Client: The target is a DUF4303 domain-containing protein: MQPTESELADAVHRAARAALLDLFRVHPDHRFYYCTLVTSGEGYGPALSAWSAEALAAESERQGCAPLDLKWSYADSPFCCYGEAHLEPVRPLFEARGDLFDLPDDAADAEFELRPRAMETAVARLDAEGVFGTGADRHRVVATVEVPSEDGNDERTLRLNPPEAPTDWAVETGADVVRPAPTDAPSLF

The starting design is a 66-residue minibinder: MKKVEKIVELDEGIKEELKKYTNEELDEILREAFELKAEGKISGMKFLEIRFGVMAAFNYNKKKKR

Here is the predicted structure of the unmutated complex.
């Protein structure tokens, strides 16, 4: 029986929630500013990465590079692939939807959209639950889904965050986006 | 010599190398790579590369059998 998009989103949500809350509990003195689910262009079950300001400073010093060289790079984080034990149950659900490369072109395209969309749903649900903070604290965190080699990552990041949160991200990564005027209204979630 | 030790020493070609293994061997490599990452012996970046390489190899092996 093939997992539905909704069932994938539920599983990713449960796993990512467990991994993130564990990460925050283990590092209570860290200010996490970047959290991302990562999948490949083949749409495999996601990995989790995150950055804290403290880890960024330590890693920048260790490597002898500017913090900006690492700041938005999920792969360079010491927290890259954090909580893989929590994410392991998600993997077979993605596999049960079959091999993307065996599908006809139209079906493969739909599947490639479906899998990151399930991850977006999971991130949005985490945000609604306050996992990334609330009020002003929420504006300090960028949460997203990254598919390396895809053009849509910037739009996804803007879609998943209140407009105040990715301001530095947009400037520092060179994202080519139109910014609306700042709103006085707080995030609804 | 553990198979994962060969894999972690590669600078490139991890996906191609992983396609040489059975699914049982790939499960072992992934478990061992996770242990190395947990012990701080490989970076998260290296583990992520291995993790997605193993997923690619699972799909390659499934395609060969079908």
């Amino acid at each position: 029986m093939q997992p539905t998009e909704s069932e994938l989103a539920d599983a990713v949500h449960r796993a990512a929630r467990a991994a993130l809350l564990d990460l925050f509990r283990v590092h209570p003195d860290h200010r996490f500013y970047y959290c991302t689910l990562v999948t490949s262009g083949e749409g495999y079950g996601p990995a989790l990465s995150a950055w804290s300001a403290e880890a960024l400073a330590a890693e920048s010093e260790r490597q002898g590079c500017a913090p900006l060289d690492l700041k938005w790079s999920y792969a360079d984080s010491p927290f890259c692939c954090y909580g893989e034990a929590h994410l392991e149950p998600v993997r077979p659900l993605f596999e049960a939807r079959g091999d993307l490369f065996d599908l006809p072109d139209d079906a493969a395209d739909a599947e490639f959209e479906l899998r990151p969309r399930a991850m977006e749903t999971a991130v949005a649900r985490l945000d609604a639950e306050g996992v990334f903070g609330t009020g002003a604290d929420r504006h300090r965190v960028v949460a997203t889904v990254e598919v390396p080699s895809e053009d849509g990552n910037d739009e996804r990041t803007l879609r998943l965050n209140p407009p105040e949160a990715p301001t530095d991200w947009a400037v520092e990564t060179g994202a080519d986006v139109v910014r609306p005027a700042p709103t006085d209204a707080p995030s609804l979630f | 010599m553990k198979k994962v030790e060969k894999i972690v020493e590669l600078d490139e070609g991890i996906k191609e190398e992983l396609k040489k293994y059975t699914n049982e061997e790939l499960d072992e490599i992934l478990r061992e790579a996770f242990e190395l990452k947990a012990e701080g012996k490989i970076s998260g970046m290296k583990f992520l590369e291995i993790r997605f390489g193993v997923m690619a190899a699972f799909n390659y092996n499934k395609k060969k059998k079908r």

Consultant: Nothing here is measured in a lab: the structures are computed, and each effect is judged from how a prediction rates the interface.

Client: What does F52V+M55W do to the starting binder?

Consultant: It is expected to reduce affinity. The binder's Phe52 lies against the target's Val38, Thr39, Ser40 and Tyr44, while Met55, one turn along helix 4, meets target Tyr44 and Arg91. The variant cannot be placed reliably. Valine may be too small or tryptophan too bulky, so the starting design remains the baseline.

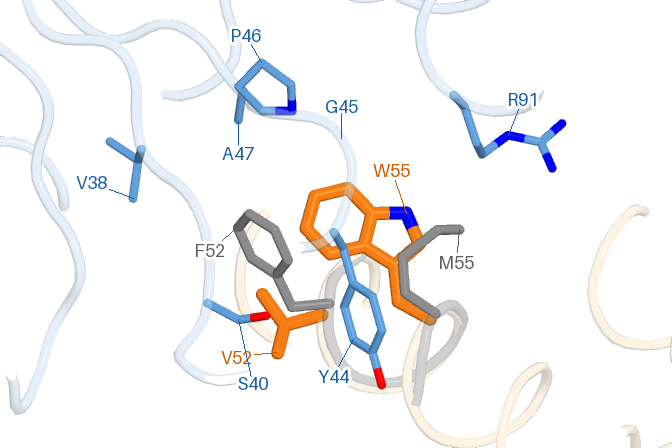
F52V+M55W is overlaid on the earlier pose near target Val38, Tyr44 and Arg91, with old side chains gray, new ones orange and target residues blue. Here and below, any dashes link polar atoms that lie close in one sampled model; only those that persist from model to model count as bonds in the text.

Client: How about K37R+F52Q?

Consultant: This pair is predicted to diminish binding. In the baseline, Lys37 on binder helix 3 touches target Cys80; the variant has no dependable pose. Arginine preserves the charge, whereas glutamine replaces the ring of Phe52 with a polar amide. That seems the likelier problem, though the step doesn't separate them.

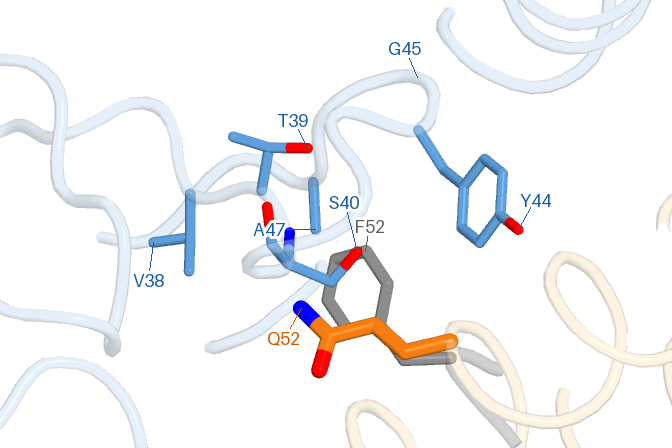
F52Q is shown beside target Val38, Thr39, Ser40 and Tyr44.

Client: What happens with R51M+A56R?

Consultant: Affinity is expected to fall. Binder Arg51 hydrogen-bonds to the target backbone at Gly45 and Pro46, rests against Ala47 and forms a salt bridge with Glu84. Methionine cannot reproduce those polar bonds, and arginine adds bulk where binder Ala56 meets target Tyr44. With the new placement uncertain, neither change can be singled out.

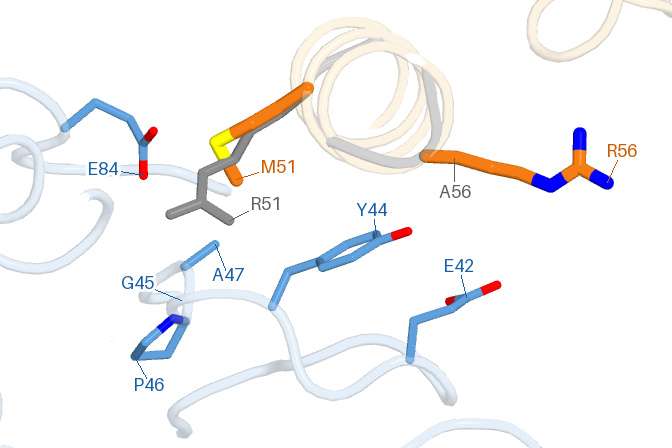
R51M+A56R is overlaid on the earlier pose near target Tyr44, Gly45, Pro46 and Glu84.

Client: And R51K+A56S at the same positions?

Consultant: Predicted binding is essentially unchanged, and the baseline stays. Lys51 keeps the salt bridge to target Glu84 but loses the backbone hydrogen bonds, while Ser56 still touches target Tyr44. Those hydrogen bonds therefore seem dispensable in this combination.

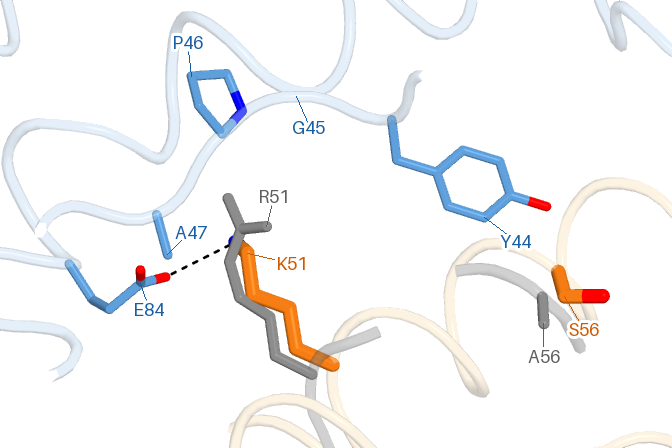
R51K+A56S appears with target Tyr44, Gly45, Pro46 and Glu84.

Client: What about F34R+K37Y on helix 3?

Consultant: That step is expected to reduce affinity. Binder Phe34 and Lys37 originally lean on target Glu84 and Cys80, respectively. Arginine might seem a natural partner for the glutamate, but no trustworthy pose emerges to support that pairing. The original side chains may simply fit better.

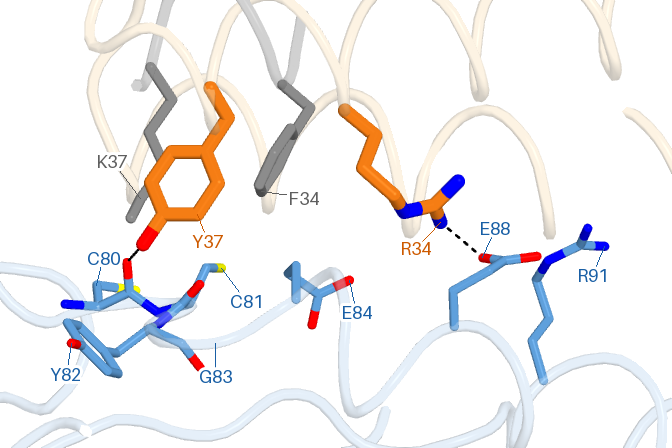
F34R+K37Y is shown near target Cys80, Cys81 and Glu84.

Client: How does M45Y+F52L fare?

Consultant: It is predicted to diminish binding, so it is dropped. Binder Met45 touches target Ala75 in the baseline, and the variant's contacts are unresolved. Leucine keeps position 52 hydrophobic but lacks the broad, flat ring that may suit the patch around target Tyr44. The larger Tyr45 could also contribute.

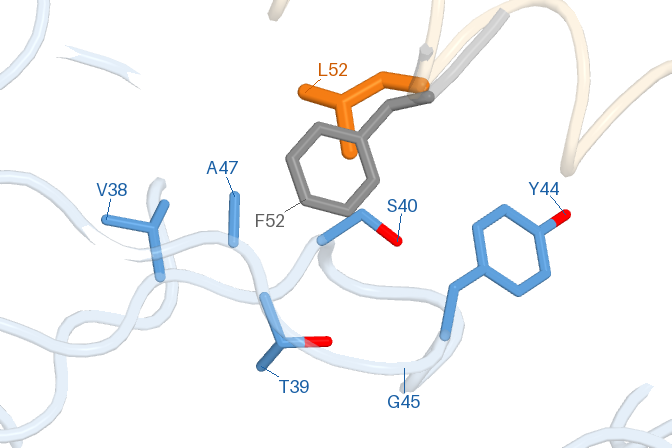
F52L is overlaid on the earlier pose beside target Val38, Ser40 and Tyr44.

Client: What does R51F+A56K do?

Consultant: It is expected to enhance affinity and becomes the baseline. Phe51 gives up arginine's polar bonds and lies against target Cys81 and Glu84, while Lys56 keeps contact with target Tyr44. The binder shifts: its Ala38 backbone gains a hydrogen bond to target Arg62, its Met45 reaches target Pro148, and its Met55 leaves Tyr44. The benefit may come from this rearrangement as a whole.

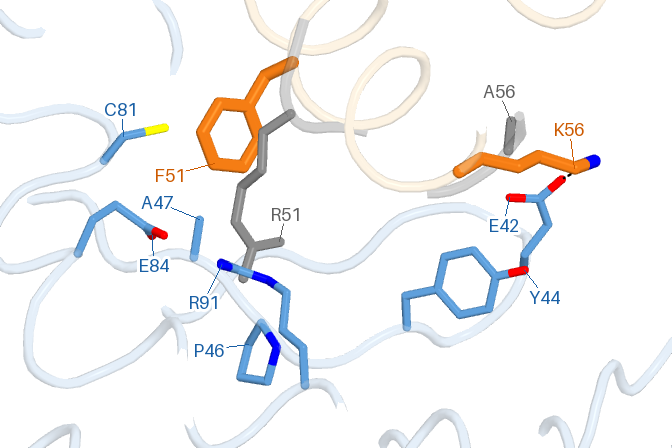
R51F+A56K appears with target Glu42, Tyr44, Cys81 and Glu84.

Client: From there, what about M45E+N59Y?

Consultant: Binding is predicted to diminish. Glu45 loses methionine's contacts with target Ala75 and Pro148, nonpolar partners that probably suit a charged group poorly. The pose moves, and position 59 trades target Glu95 for Ser73, Tyr74 and Ala75. The hydrogen bond to target Arg62 also disappears, and neither change is kept.

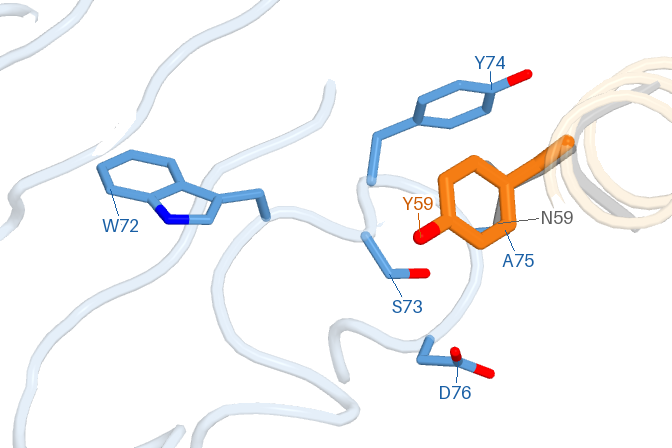
N59Y is shown near target Ser73, Tyr74 and Ala75, with the old binder overlaid on the new pose.

Client: And F51R+N59V?

Consultant: This step is predicted to boost binding, and both changes join Lys56 in the baseline. Arg51 recovers its bonds to target Gly45, Pro46 and Glu84, although it sits near the like-charged Arg91. Where Asn59 touches only target Glu95, Val59 also reaches Tyr44, Gly98 and Asp99, suggesting that a compact nonpolar group fits well.

The pose shifts too, giving up hydrogen bonds to target Arg62, Asp76 and Ser77. Binder Phe34 returns to target Glu84, and binder Lys37 hydrogen-bonds to the backbone of target Cys80.

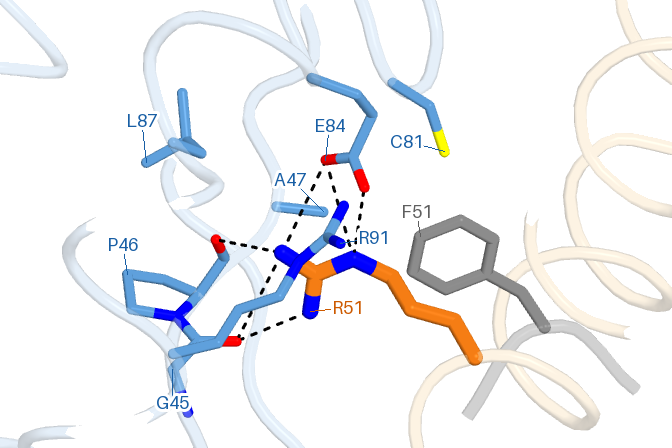
F51R is shown with target Gly45, Pro46, Glu84 and Arg91.

Client: What is the effect of A38S+E49M?

Consultant: The pair is expected to enhance affinity and is carried forward. Neither binder position, on helices 3 and 4 respectively, has a consistent target contact before or after. Binder Arg51 is no longer close to target Arg91, but the contacts don't really explain the gain.

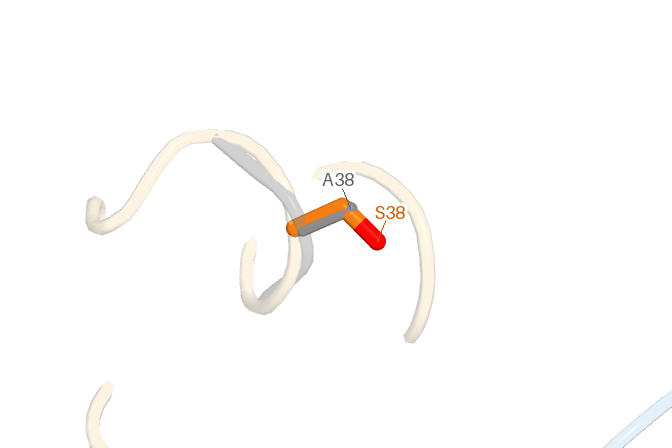
A38S is shown with no target residue near enough to draw.

Client: What does K37Q do alone?

Consultant: It is expected to reduce affinity sharply. The baseline's Lys37 lies against target Cys80 and hydrogen-bonds to its backbone; with glutamine, the binder has no convincing placement. Glutamine can donate hydrogen bonds too, so lysine's reach or positive charge probably matters.

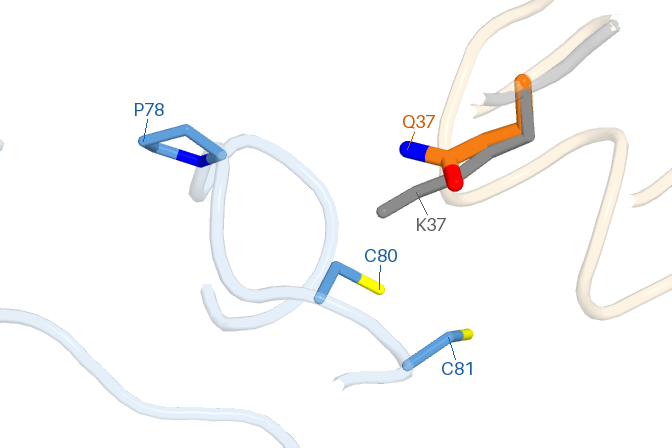
K37Q is overlaid on the earlier pose near target Pro78, Cys80 and Cys81.

Client: And L48Q?

Consultant: A large loss of binding is predicted. Leu48, on binder helix 4, nestles among target Tyr74, Cys80 and Cys81. The variant's position is uncertain, but burying a polar amide in this largely nonpolar patch would plausibly cost hydrogen bonds to water without replacing them.

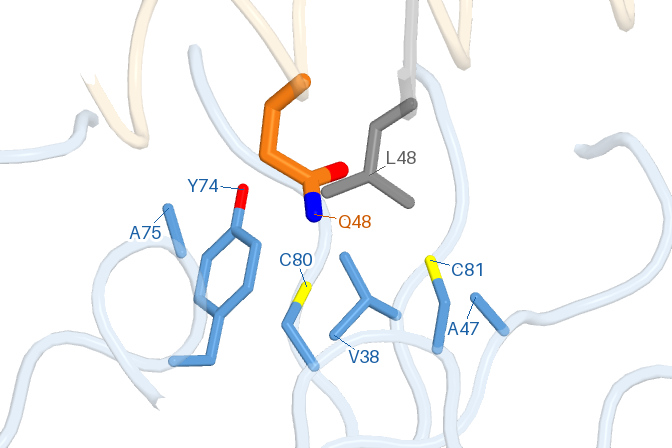
L48Q appears beside target Tyr74, Cys80 and Cys81.

Client: How does R51E+F58Y compare with the baseline?

Consultant: It is predicted to diminish binding greatly. Glutamate puts a negative charge where binder Arg51 pairs with target Glu84, making repulsion a reasonable guess. Binder Phe58, which touches target Arg91 and Glu95, gains a hydroxyl at the same time. No reliable pose shows what either new residue does.

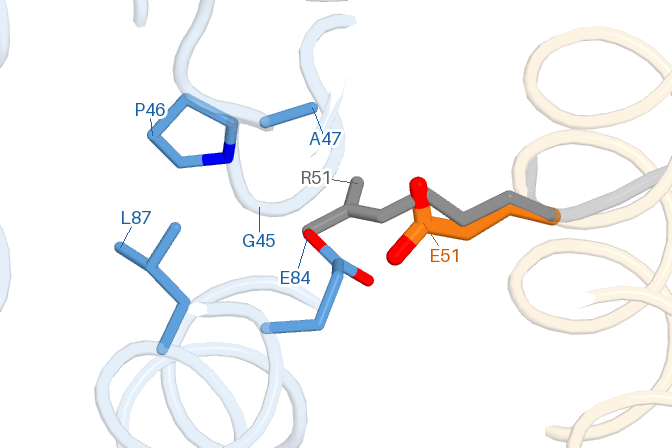
R51E is overlaid on the earlier pose near target Gly45, Pro46 and Glu84.

Client: What about K15N+L30P?

Consultant: Expected affinity drops steeply. On binder helix 2, Asn15 loses lysine's salt bridge to target Glu42. Binder Leu30 only grazes target Arg91, and Pro30 has no lasting contact, but proline could distort helix 3. Binder Met55 also loses target Glu95, and Lys56 its salt bridge to target Asp99. Either change could be responsible.

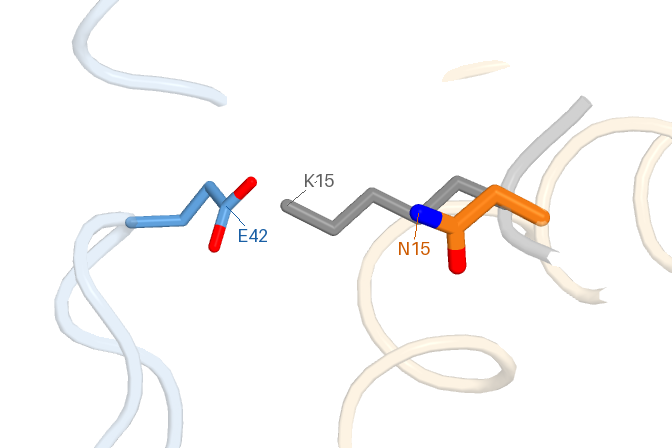
K15N is shown with target Glu42.

Client: What comes of M55L+K56L?

Consultant: This step is expected to reduce affinity substantially. Leu55 keeps target Tyr44 and Arg91 but loses Glu95. Leu56 still touches target Glu42, without lysine's Tyr44 contact or its salt bridges to Glu42 and Asp99.

Binder Phe52, Phe58 and Val59 lose contact with target Tyr44, Glu95 and Gly98, respectively, although binder Leu48 gains target Ala75 and binder Lys63 pairs with Asp99. The branched leucines may disturb the fit along helix 4, and the baseline stands.

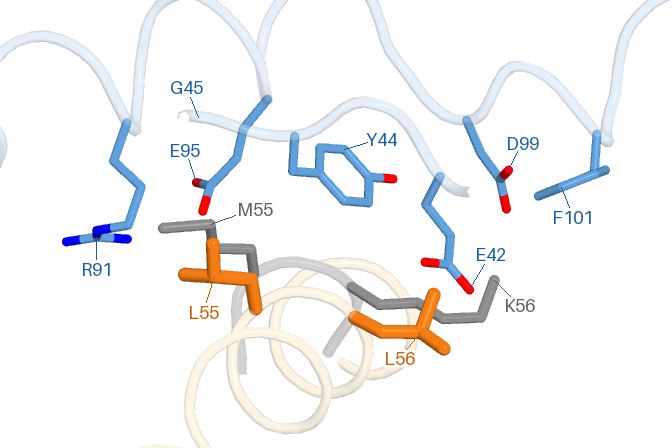
M55L+K56L appears with target Glu42, Tyr44, Arg91, Glu95 and Asp99.

Client: How about L48N?

Consultant: It is predicted to diminish binding severely. Leucine's contacts with target Tyr74, Cys80 and Cys81 give way to an unresolved placement. Asparagine, like glutamine, is polar, which strengthens the inference that this site prefers a hydrophobic side chain.

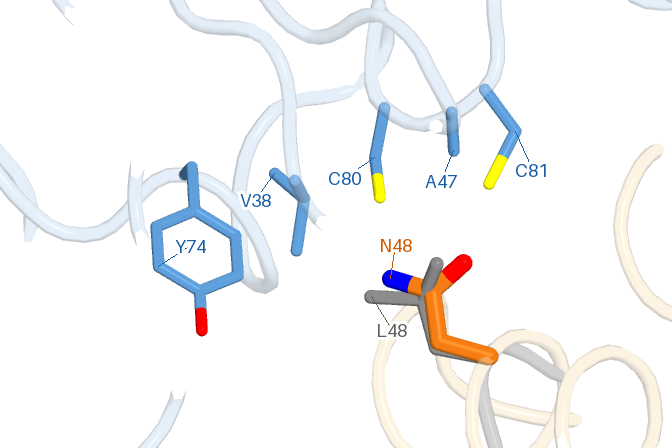
L48N is overlaid on the earlier pose beside target Tyr74, Cys80 and Cys81.

Client: What does F34Y+F52I do?

Consultant: Affinity is expected to be much lower. Baseline Phe34 meets target Glu84, and Phe52 covers target Thr39, Ser40 and Tyr44; the variant's contacts cannot be assigned. Isoleucine may be a poor substitute for a flat ring, consistent with the other replacements at 52, but the added hydroxyl at 34 could matter too.

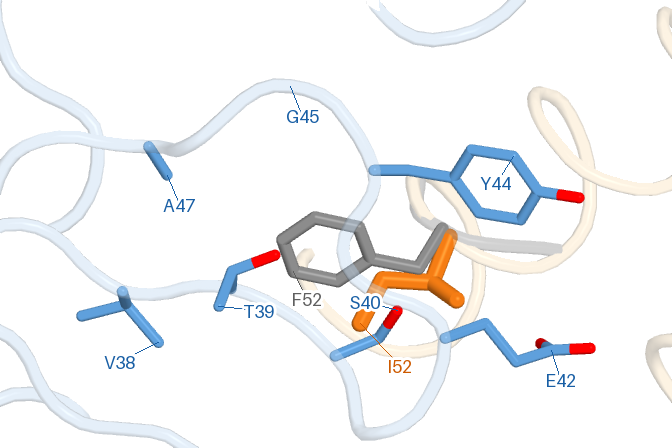
F52I is overlaid on the earlier pose near target Thr39, Ser40 and Tyr44.

Client: And K56A?

Consultant: It is predicted to boost binding and becomes the baseline. Ala56 merely brushes target Tyr44, giving up lysine's salt bridges to Glu42 and Asp99. Binder Lys63 now pairs with Asp99, while binder Arg51 again approaches target Arg91. A small residue may let helix 4 settle better, though the contacts don't establish that. Evidently a modelled salt bridge need not be a net benefit.

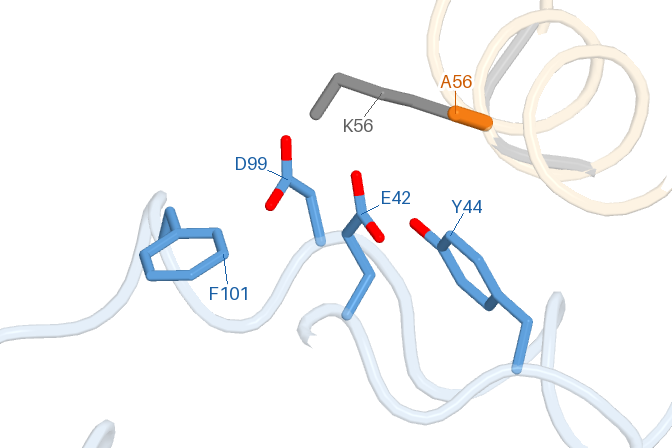
K56A is shown beside target Glu42, Tyr44 and Asp99.

Client: Which design comes out best overall?

Consultant: The one carrying A38S+E49M+N59V, with Arg51 and Ala56 back as they start. Its interface is confidently modelled, and it is expected to bind far better than the starting design: MKKVEKIVELDEGIKEELKKYTNEELDEILREAFELKSEGKISGMKFLMIRFGVMAAFVYNKKKKR

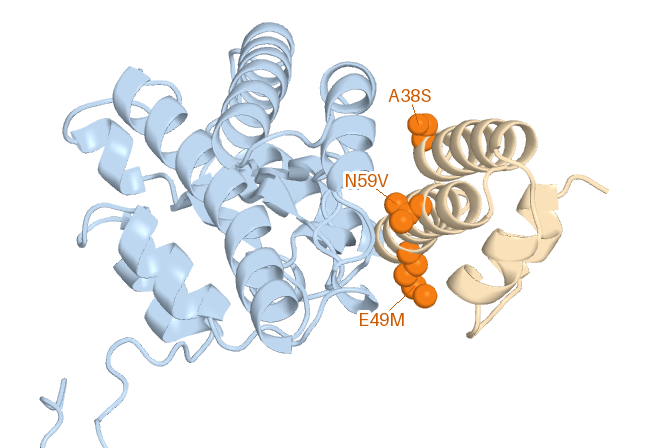
The whole final complex shows the target in pale blue and the binder in pale orange, with the A38S+E49M+N59V side chains as orange spheres.

Client: So what does this target want from a binder?

Consultant: The predictions favor a hydrophobic face on helix 4, supported by helix 3 and well-placed positive charges. Single changes give the clearest evidence: nonpolar Leu48 against target Tyr74, Cys80 and Cys81, Lys37 reaching the Cys80 backbone, and alanine over lysine at binder position 56.

Paired changes suggest keeping aromatic Phe52, flexible Met55 and compact Val59 around target Tyr44, along with Phe34 beside target Glu84 and Lys15 opposite target Glu42. Binder Arg51 suits Glu84 and the nearby target backbone, though lysine is tolerated in one pair and phenylalanine fits a shifted pose. Binder Lys63 pairs with target Asp99 and Asp102, but is never varied.

The predictions disfavor polar amides at binder positions 37 and 48. Less directly, they argue against losing the ring at 52, placing acids at 45 or 51, and putting proline in helix 3.